Engineer: What is the target, and where on it does the binder sit?

Analyst: It is a DSBH domain containing protein from Caballeronia, and the sequence used may be only one domain of it. DSBH stands for double-stranded beta-helix, a barrel-like fold built from strands. The starting binder is a nanobody modelled against an exposed strand, F21 to K27, with target residues Y20 and I103 close by.

Engineer: These are the two starting sequences, numbered sequentially along each chain.
Target: MLDAKLINLSAVAEQTKAGYFNQVLTKVNDHAVHLSVMDAPFFWHFHPDSDEVFIVIEGVLLVELETARYELKEGEMLTVPAGVRHRTSPLTPRSVNLTVEKINAESVRVS
Starting nanobody: QVQLQESGGGLVQAGGSLKLSCTASGLTPNTQLMGWFRQIARKKREFVASIILTIDYPNYLDSVKGRFIISRDDAKNTLYLQMNSLKPEDTAVYYCAAVEAGPYFSRNANPDYWGQGTQVTVSS

This is the structural model for those sequences.
Amino acid sequence: MLDAKLINLSAVAEQTKAGYFNQVLTKVNDHAVHLSVMDAPFFWHFHPDSDEVFIVIEGVLLVELETARYELKEGEMLTVPAGVRHRTSPLTPRSVNLTVEKINAESVRVS
Amino acid sequence: QVQLQESGGGLVQAGGSLKLSCTASGLTPNTQLMGWFRQIARKKREFVASIILTIDYPNYLDSVKGRFIISRDDAKNTLYLQMNSLKPEDTAVYYCAAVEAGPYFSRNANPDYWGQGTQVTVSS
């Protein structure tokens, strides 16, 4: 596909009415840009083969590491390095964020 | 309700080809990944191939790379697995699967939806 791709993030986020939503929006070389909508905590996990960048578009997203907590507001960004265990939760009734990570990055759930 | 129905299985000689189809209905906007698993007798289902629906990006089990090709036809809501250079060890029940919770379709993933399976038998 050689054409530029215009994506309206608010329109994509409005596709979900409740619960978790994740959609791969586009790729940039060997990386993917995702949009996530959350209304409840996600489970603890890590990606052994990819860093993960979080960018908050709506609401407040809590990113918890074993050693730190980050409350990301709209317009804030955080890189979680490969192998670092983390969990995300909305601190508002709903949050919307982008992530950037390798296409098909492995996800290992920490039970 | 997401429903998946496989077809195209059968008996084929080693070195031969088969093309599996999976017709899907009831997919949701949160259905981002579809793929194929197989079950060899008395073993757990193993990942074979997947495709990220929004960008048509495939991923394969190492042992099938270069021999199997995953693809789909959006107009028909159909996922395909072209299986070439088949070996007796490819004999299995092949399952179509779908994941709602994003594109993390790993070898240990538990897909949210499964088809009923189609038998592929490769004779020596």
């Amino acid at each position: 596909m050689l054409d530029a791709k215009l994506i309206n993030l608010s329109a994509v986020a409005e596709q979900t009415k409740a619960g978790y939503f994740n959609q791969v929006l586009t790729k940039v070389n060997d990386h993917a840009v995702h949009l996530s909508v959350m209304d409840a905590p996600f489970f603890w996990h890590f990606h052994p083969d990819s860093d993960e960048v979080f960018i908050v578009i709506e609401g407040v997203l809590l990113v918890e590491l074993e050693t730190a907590r980050y409350e990301l507001k709209e317009g804030e960004m955080l890189t979680v390095p490969a192998g670092v265990r983390h969990r995300t939760s909305p601190l508002t009734p709903r949050s919307v964020n982008l992530t950037v990570e390798k296409i098909n990055a492995e996800s290992v759930r920490v039970s | 309700q997401v429903q998946l129905q496989e077809s195209g299985g059968g008996l084929v000689q080693a070195g031969g080809s088969l093309k599996l189809s999976c017709t899907a209905s009831g997919l949701t906007p949160n259905t981002q990944l579809m793929g194929w698993f197989r079950q060899i007798a008395r073993k757990k289902r193993e990942f074979v191939a997947s495709i990220i629906l929004t960008i048509d990006y495939p991923n394969y089990l190492d042992s099938v790379k270069g021999r199997f090709i995953i693809s789909r036809d959006d107009a028909k809501n159909t996922l395909y697995l072209q299986m070439n250079s088949l070996k007796p060890e490819d004999t299995a029940v092949y399952y179509c699967a779908a994941v709602e919770a994003g594109p993390y379709f790993s070898r240990n993933a538990n897909p949210d939806y499964w088809g009923q399976g189609t038998q592929v038998t490769v004779s020596s």

Analyst: In the starting model, CDR1 and CDR2 do most of the work. N30 and T54 hydrogen-bond to the target's backbone, while I52, I55 and Y57 supply greasy surface. All of this, structures and outcomes alike, is computed by a structure prediction model; no experiment has confirmed any of it.

Engineer: The first variant combines T54L, I55F and G102A. In CDR2, T54 touches the target's Q23 and hydrogen-bonds to the backbone of its V24, and I55 lies against the target's V24, T26 and K27. G102, in CDR3, has no steady contact. Relative to the running best, is this a tighter or a looser binder of the target?

Analyst: Much looser, by prediction, so the starting design remains the running best. The model finds no dependable pose, so there are no new contacts to read. Leucine cannot make T54's side-chain hydrogen bond, which may contribute, but the three edits came together.

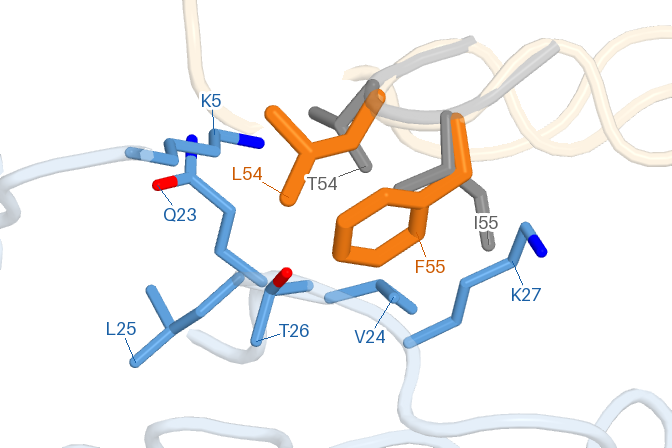
T54L and I55F laid onto the earlier design's pose, with old side chains gray, new ones orange, and target residues including Q23, V24, T26 and K27 blue. In every panel, a dashed line is a polar contact in that particular model; the text goes by what most predictions agree on, which may be fewer bonds.

Engineer: Next, Q32L, P58I and N59E. Q32 in CDR1 sits on the target's Q23. In CDR2, P58 has no steady contact and N59 only grazes the target's N104. Briefly: these edits and predicted binding?

Analyst: They impair it severely, and the running best stands. No trustworthy pose emerges. Leucine gives up the polar group that glutamine offers to the target's polar Q23, a plausible part of the loss, though P58I and N59E could matter as much.

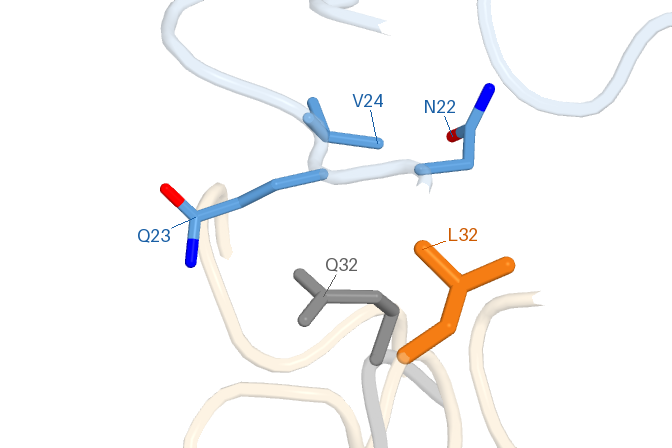
Q32L laid onto the earlier design's pose, with the target's N22, Q23 and V24.

Engineer: Now three CDR2 edits: I52V, Y57F and N59A. I52 rests on the target's V24, Y57 covers the target's K27 and I103, and N59 has its slight touch on the target's N104. Is this variant expected to increase the affinity of the binder for the target?

Analyst: No; a large decrease is expected, and the running best is unchanged. The variant's placement is too uncertain to interpret. Each edit trims size or polarity, but the contacts don't explain so steep a drop.

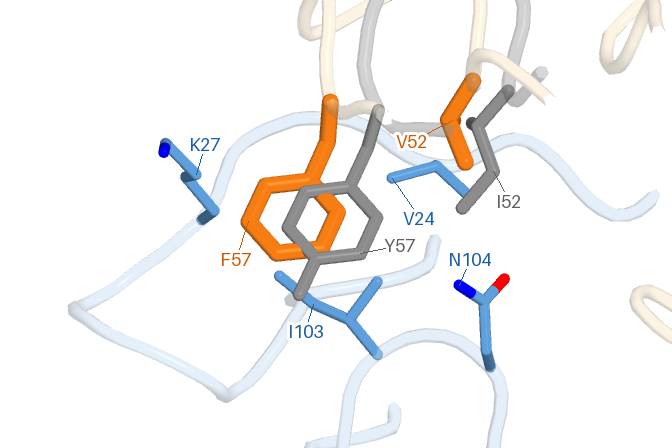
I52V and Y57F, with the target's V24, K27, I103 and N104.

Engineer: Then I52F and T54S in CDR2, with P103R in CDR3. I52 touches the target's V24; T54 touches Q23 and hydrogen-bonds to V24's backbone, both on the target; P103 has no steady contact. Is this variant predicted to be the better binder here?

Analyst: No, it is predicted to be far worse, so nothing is carried forward. Again the model doesn't settle on a pose. Phenylalanine is bulkier than isoleucine and may fit poorly at position 52. Serine keeps threonine's hydroxyl, so the lost contacts alone don't single out T54S.

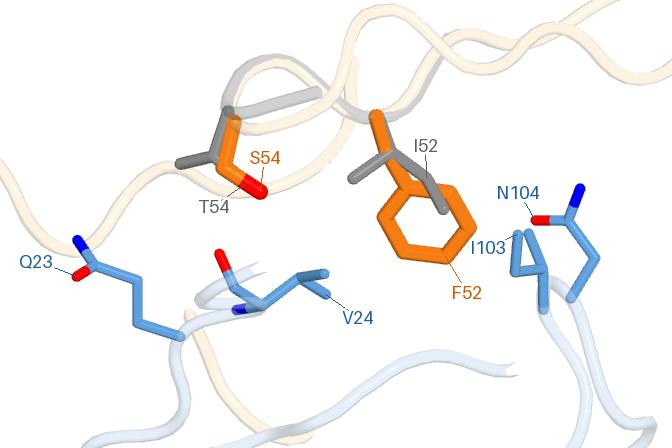
I52F and T54S laid onto the earlier design's pose, with target residues including Q23, V24 and I103.

Engineer: The next variant carries Y57R, G102D and S106R. Y57 lies on the target's K27 and I103, G102 has no steady contact, and S106 in CDR3 lightly touches the target's E106. Rank it against the running best: which is predicted to bind the target more strongly?

Analyst: The reference, by a wide margin, and it stays in place. The variant's interface can't be resolved. Arginine at position 57 would bring positive charge towards the target's K27, also positive, and that may hurt. The other two edits prevent a firm assignment.

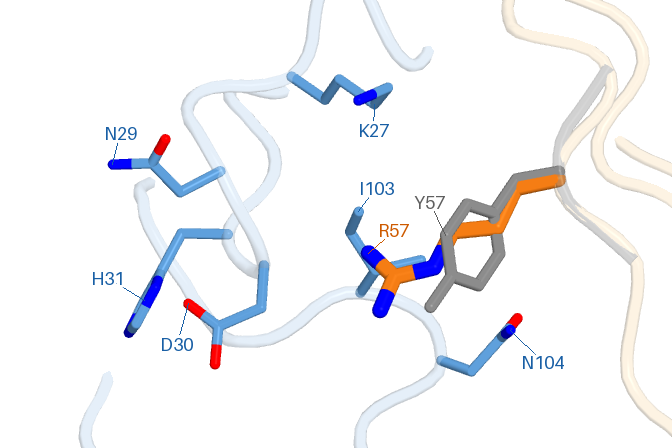
Y57R laid onto the earlier design's pose, with target residues including K27, I103 and N104.

Engineer: I55V, Y57M and Y104R come next. I55 covers the target's V24, T26 and K27, Y57 covers its K27 and I103, and Y104 in CDR3 makes only light contact with its S107. Relative to the running best, tighter or looser?

Analyst: Looser by a large margin, in the model's estimate; the running best holds. No pose is reliable enough to describe. Valine offers less surface than isoleucine, and methionine lacks tyrosine's ring, so weaker coverage of the strand is a reasonable guess.

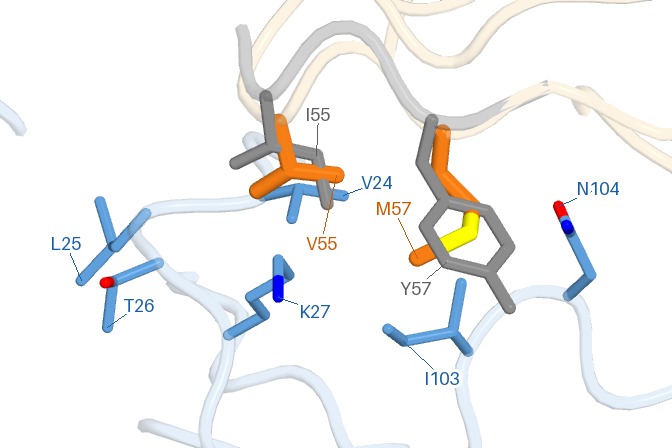
I55V and Y57M laid onto the earlier design's pose, with target residues including V24, T26, K27 and I103.

Engineer: Now N30Q, T54L and Y57I. N30 in CDR1 hydrogen-bonds to the backbone of the target's Y20 and N22 and touches its F21. T54 has its Q23 contact and V24 backbone bond, and Y57 its K27 and I103 contacts, all on the target. Briefly: these edits and predicted binding?

Analyst: Strongly impaired, and the running best carries on. The predicted complex is too unsure to show replacement contacts. As before, leucine at position 54 cannot supply the side-chain hydrogen bond, one likely factor among three edits.

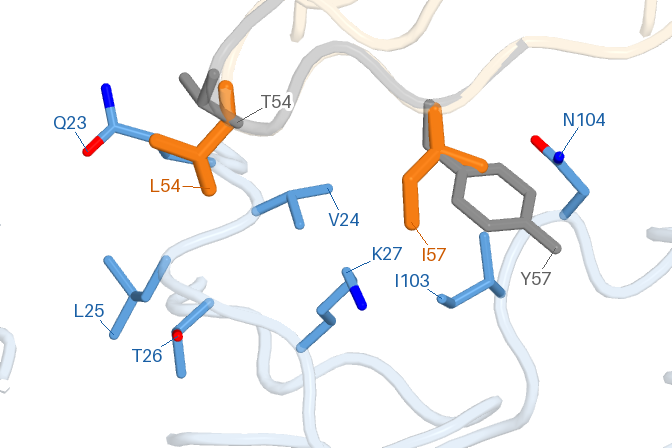
T54L and Y57I laid onto the earlier design's pose, with target residues including Q23, V24, K27 and I103.

Engineer: The next set is N30I, P103A and Y104R. N30 still has its backbone bonds to the target's Y20 and N22 and its contact with F21; P103 has no steady contact; Y104 lightly meets the target's S107. Is this variant expected to increase the affinity of the binder?

Analyst: No; essentially no change is expected, so the reference is kept. I30 still touches the target's F21 but loses the hydrogen bonds. R104 now sits firmly against the target's S107, and the unedited A101 gains contact with F21. Those gains may offset the loss.

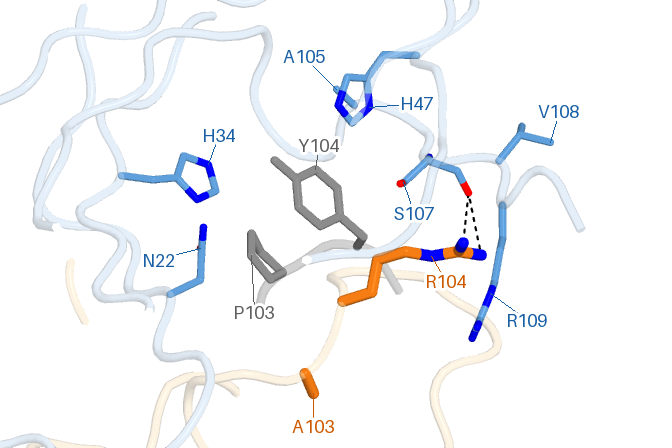
P103A and Y104R, with target residues including N22, H34 and S107.

Engineer: P103A returns, this time with Y104W and N110D, all in CDR3. P103 and N110 have no steady contact, and Y104 has only its light touch on the target's S107. Is this variant predicted to be the better binder here?

Analyst: No, it is predicted to be much worse, and the running best stays. The new side chains can't be placed with any assurance. P103A was tolerated in the previous variant, so suspicion shifts to the other two edits or the combination, but the contacts don't decide it.

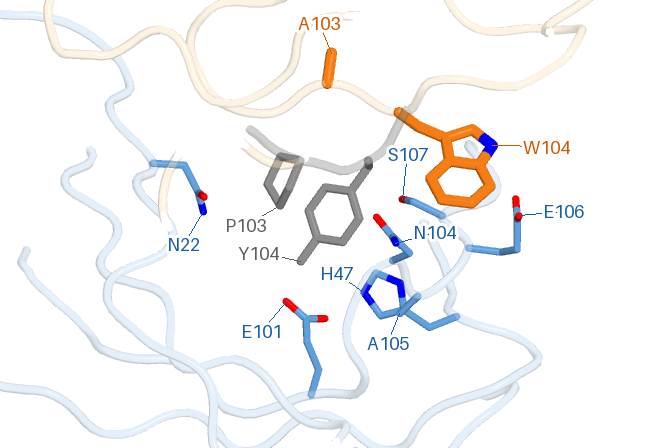
P103A and Y104W laid onto the earlier design's pose, with target residues including N104, E106 and S107.

Engineer: Then P29S, I52G and P103V. P29 in CDR1 grazes the target's Q15, F21 and Q23, I52 rests on its V24, and P103 has no steady contact. Rank it against the running best: which is predicted to bind more strongly?

Analyst: The reference, clearly and by a lot; it remains the running best. The variant has no believable pose. Glycine has no side chain to cover the target's V24, which probably costs something, though P29S and P103V changed at the same time.

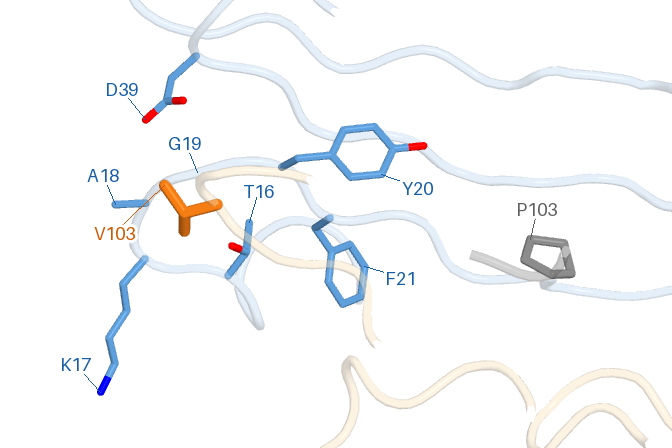
P103V laid onto the earlier design's pose, with target residues including T16, Y20 and F21.

Engineer: Now E100L, Y104W and F105Y, all in CDR3. E100 and F105 have no steady contact, and Y104 just reaches the target's S107. Relative to the running best, tighter or looser?

Analyst: Much tighter, by prediction, and all three edits are carried forward in a new running best. The pose shifts. W104 now covers the target's F42 and F43, and Y105 touches V24, H34 and N104 while hydrogen-bonding to N104. N59 also hydrogen-bonds to N104, G102 pairs backbone to backbone with the target's N22, and P103 meets its Y20. N30 gives up F21 and T54 gives up Q23. Aromatic contact with the two phenylalanines probably helps, but L100 touches nothing steadily and no edit is isolated.

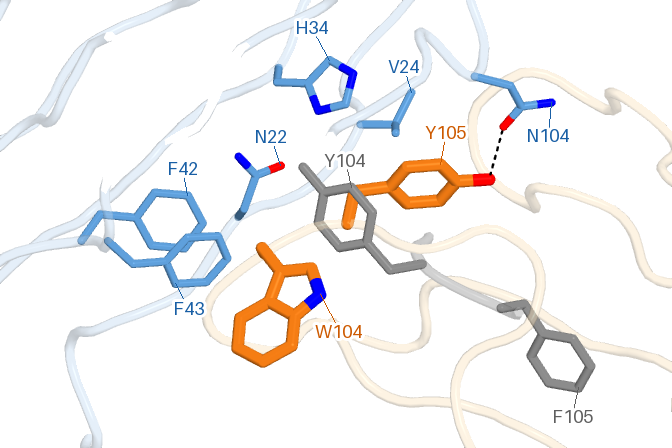
Y104W and F105Y in the new pose with the old binder laid onto it, and target residues including H34, F42, F43 and N104.

Engineer: From that new reference, T54S, I55Y and G102A. T54 now hydrogen-bonds to the target's K5 through its own backbone and to V24's backbone through its side chain. I55 still covers V24, T26 and K27, and G102 has its backbone pairing with N22. Briefly: these edits and predicted binding?

Analyst: Greatly impaired, so the running best is unchanged. No secure pose survives to compare. Tyrosine is much larger than isoleucine and may not fit the same patch, but the edits at 54 and 102 also fall on contact residues.

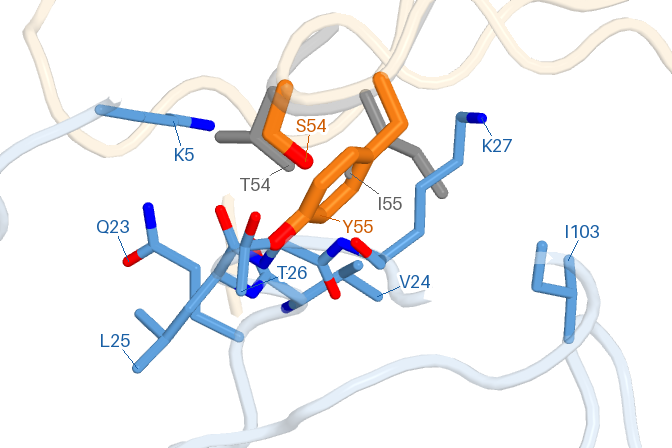
T54S and I55Y laid onto the earlier design's pose, with target residues including K5, V24, T26 and K27.

Engineer: N30D, N59D and A101V follow. N30 now only brushes the target's Q15, T16 and Q23, N59 hydrogen-bonds to its N104, and A101 in CDR3 sits on its Q23. Is this variant expected to increase the affinity of the binder?

Analyst: No; a large decrease is expected, and the running best stays. Here the contacts can be read. D30 gains a salt bridge with the target's K17, but D59 merely grazes N104 and V101 has only slight contact with F21 and N22. Y105 and R107 also lose N104. One new charge pair apparently doesn't repay the losses around N104.

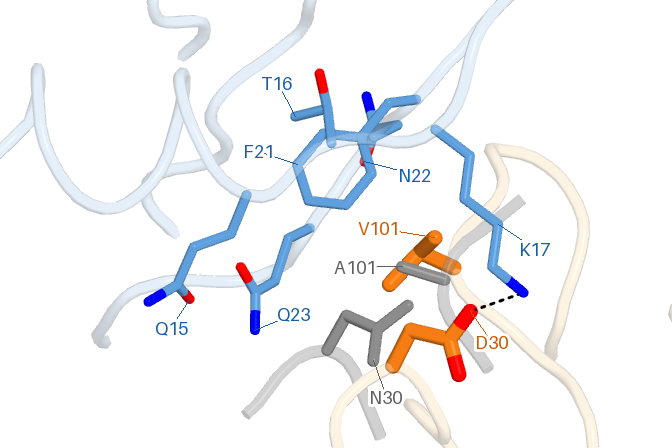
N30D and A101V, with target residues including K17, F21 and Q23.

Engineer: Next, I55L, N59D and R107Y. I55 covers the target's V24, T26 and K27, N59 hydrogen-bonds to its N104, and R107 in CDR3 lies against N104 too. Is this variant predicted to be the better binder here?

Analyst: No, it is predicted to be far worse, and the reference is retained. The model offers no stable arrangement. N59D accompanied a weakened N104 contact in the previous variant, so it is a fair suspect, though not an isolated one.

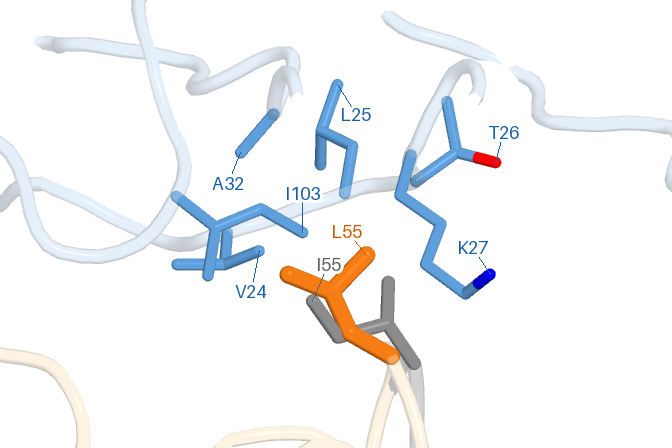
I55L laid onto the earlier design's pose, with target residues including V24, T26 and K27.

Engineer: Now T54L, Y57D and Y105F. T54 has its bonds to the target's K5 and V24, Y57 now touches only I103, and Y105 touches V24, H34 and N104 and hydrogen-bonds to N104. Rank it against the running best: which is predicted to bind more strongly?

Analyst: The reference, by a wide margin, so it stays. The variant's contacts are too uncertain to list. Phenylalanine lacks the hydroxyl that tyrosine can use for hydrogen bonding, and aspartate is a poor match for the greasy I103. Either could contribute, as could T54L.

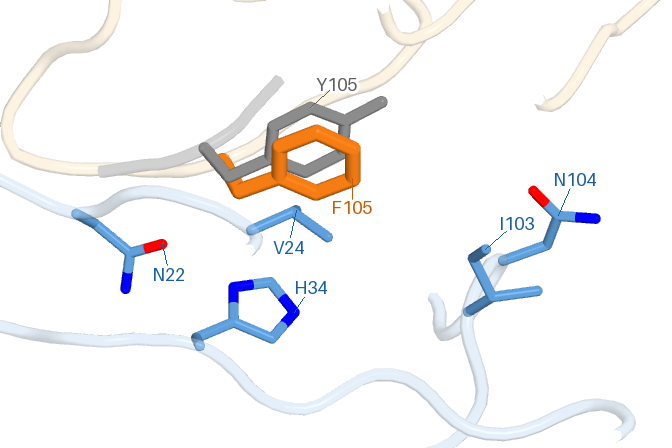
Y105F, with target residues including V24, H34 and N104.

Engineer: P103Y, W104I and R107T are next. P103 touches the target's Y20, W104 covers its F42 and F43, and R107 lies on its N104. Relative to the running best, tighter or looser?

Analyst: Much looser, by prediction; the running best is kept. Y103 moves to the target's F43, I104 touches H34 instead of the phenylalanine pair, and T107 has no steady contact. N59 loses its bond to N104, and Y105 loses V24 and H34. Threonine's smaller size may explain the lost reach at 107; the wider damage can't be assigned to one edit.

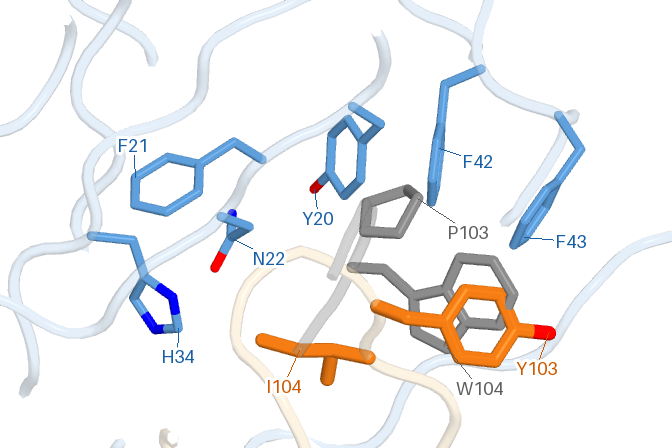
P103Y and W104I, with target residues including Y20, H34, F42 and F43.

Engineer: Then N30Q, W104E and R107Y. N30 lightly touches the target's Q15, T16 and Q23, W104 covers F42 and F43, and R107 rests on N104. Briefly: these edits and predicted binding?

Analyst: Improved, a plain gain, and all three are carried forward into a new running best. Q30 now sits firmly against the target's T16, perhaps because glutamine is longer than asparagine. E104 still contacts F42 and F43, and Y107 still contacts N104. So little changes that the contacts don't fully explain the gain.

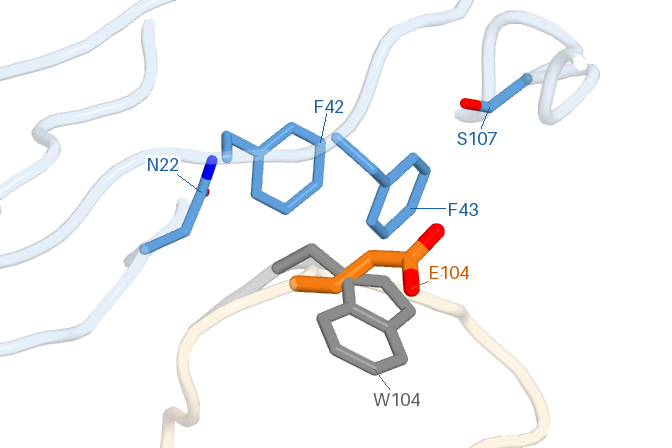
W104E, with the target's N22, F42, F43 and S107.

Engineer: On that reference, I52F, Y57W and P103V. I52 rests on the target's V24, Y57 on its I103, and P103 on its Y20. Is this variant expected to increase the affinity of the binder?

Analyst: No; a large decrease is expected, and the running best stands. No convincing pose remains. Both aromatic replacements are larger than the residues they replace, so crowding in CDR2 is possible, but P103V may share the blame.

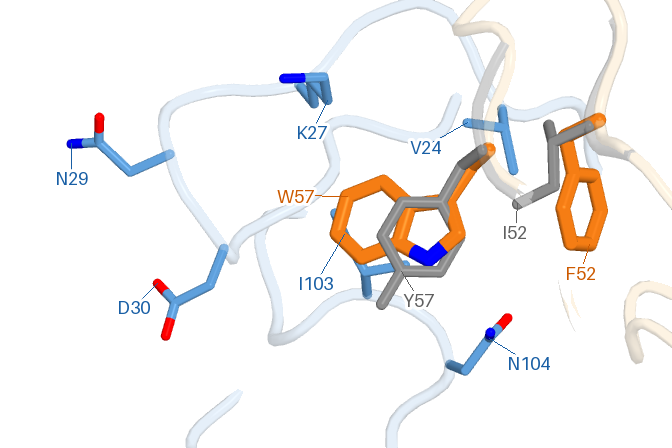
I52F and Y57W laid onto the earlier design's pose, with target residues including V24, K27, I103 and N104.

Engineer: Which design finishes as the overall best?

Analyst: The variant with N30Q, W104E and R107Y, built on the earlier E100L, Y104W and F105Y. It is predicted to bind far better than the starting design, with a confidently modelled interface.
Final nanobody: QVQLQESGGGLVQAGGSLKLSCTASGLTPQTQLMGWFRQIARKKREFVASIILTIDYPNYLDSVKGRFIISRDDAKNTLYLQMNSLKPEDTAVYYCAAVLAGPEYSYNANPDYWGQGTQVTVSS

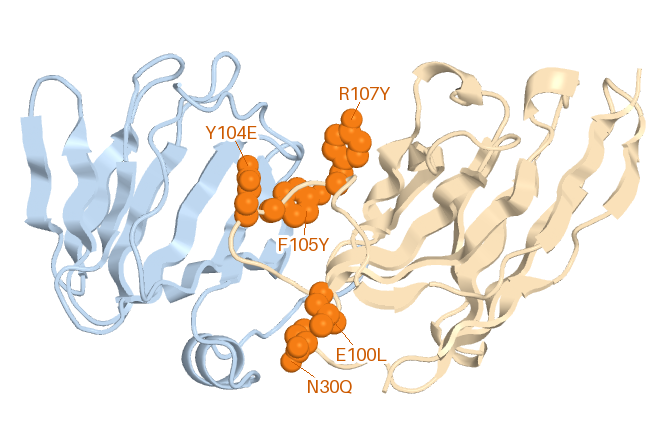
The whole final complex, with the target pale blue, the binder pale orange, and side chains that differ from the start shown as orange spheres.

Engineer: So what does this target want from a binder?

Analyst: The predictions favor a CDR2 that stays as it began. I52 and I55 give medium-sized greasy cover to the target's strand, T54 bonds to V24's backbone, and Y57 meets I103. Every replacement tried at these four positions came in a much worse variant, whether larger, smaller or charged, though always with other edits. N59 should keep its neutral amide facing the target's N104; alanine, glutamate and aspartate all appeared in losing sets.

In CDR1, Q32 is worth keeping for its polar contacts with the strand, and Q30 suits T16, although N30Q also appeared in one losing set. In CDR3, the predictions favor a side chain at 104 that reaches the target's F42 and F43. Tryptophan and glutamate both do so in winning variants, while isoleucine doesn't. Y105 offers an aromatic ring and a hydrogen bond to N104, and 107 needs enough length to touch N104, as arginine and tyrosine do. G102 and P103 are best left alone, though P103A was once tolerated. The benefit of L100 remains unresolved.

What to avoid, then, is disturbing the CDR2 core, putting acid at 59, or shortening 107. Because the edits always came in threes, these are leanings, not isolated effects.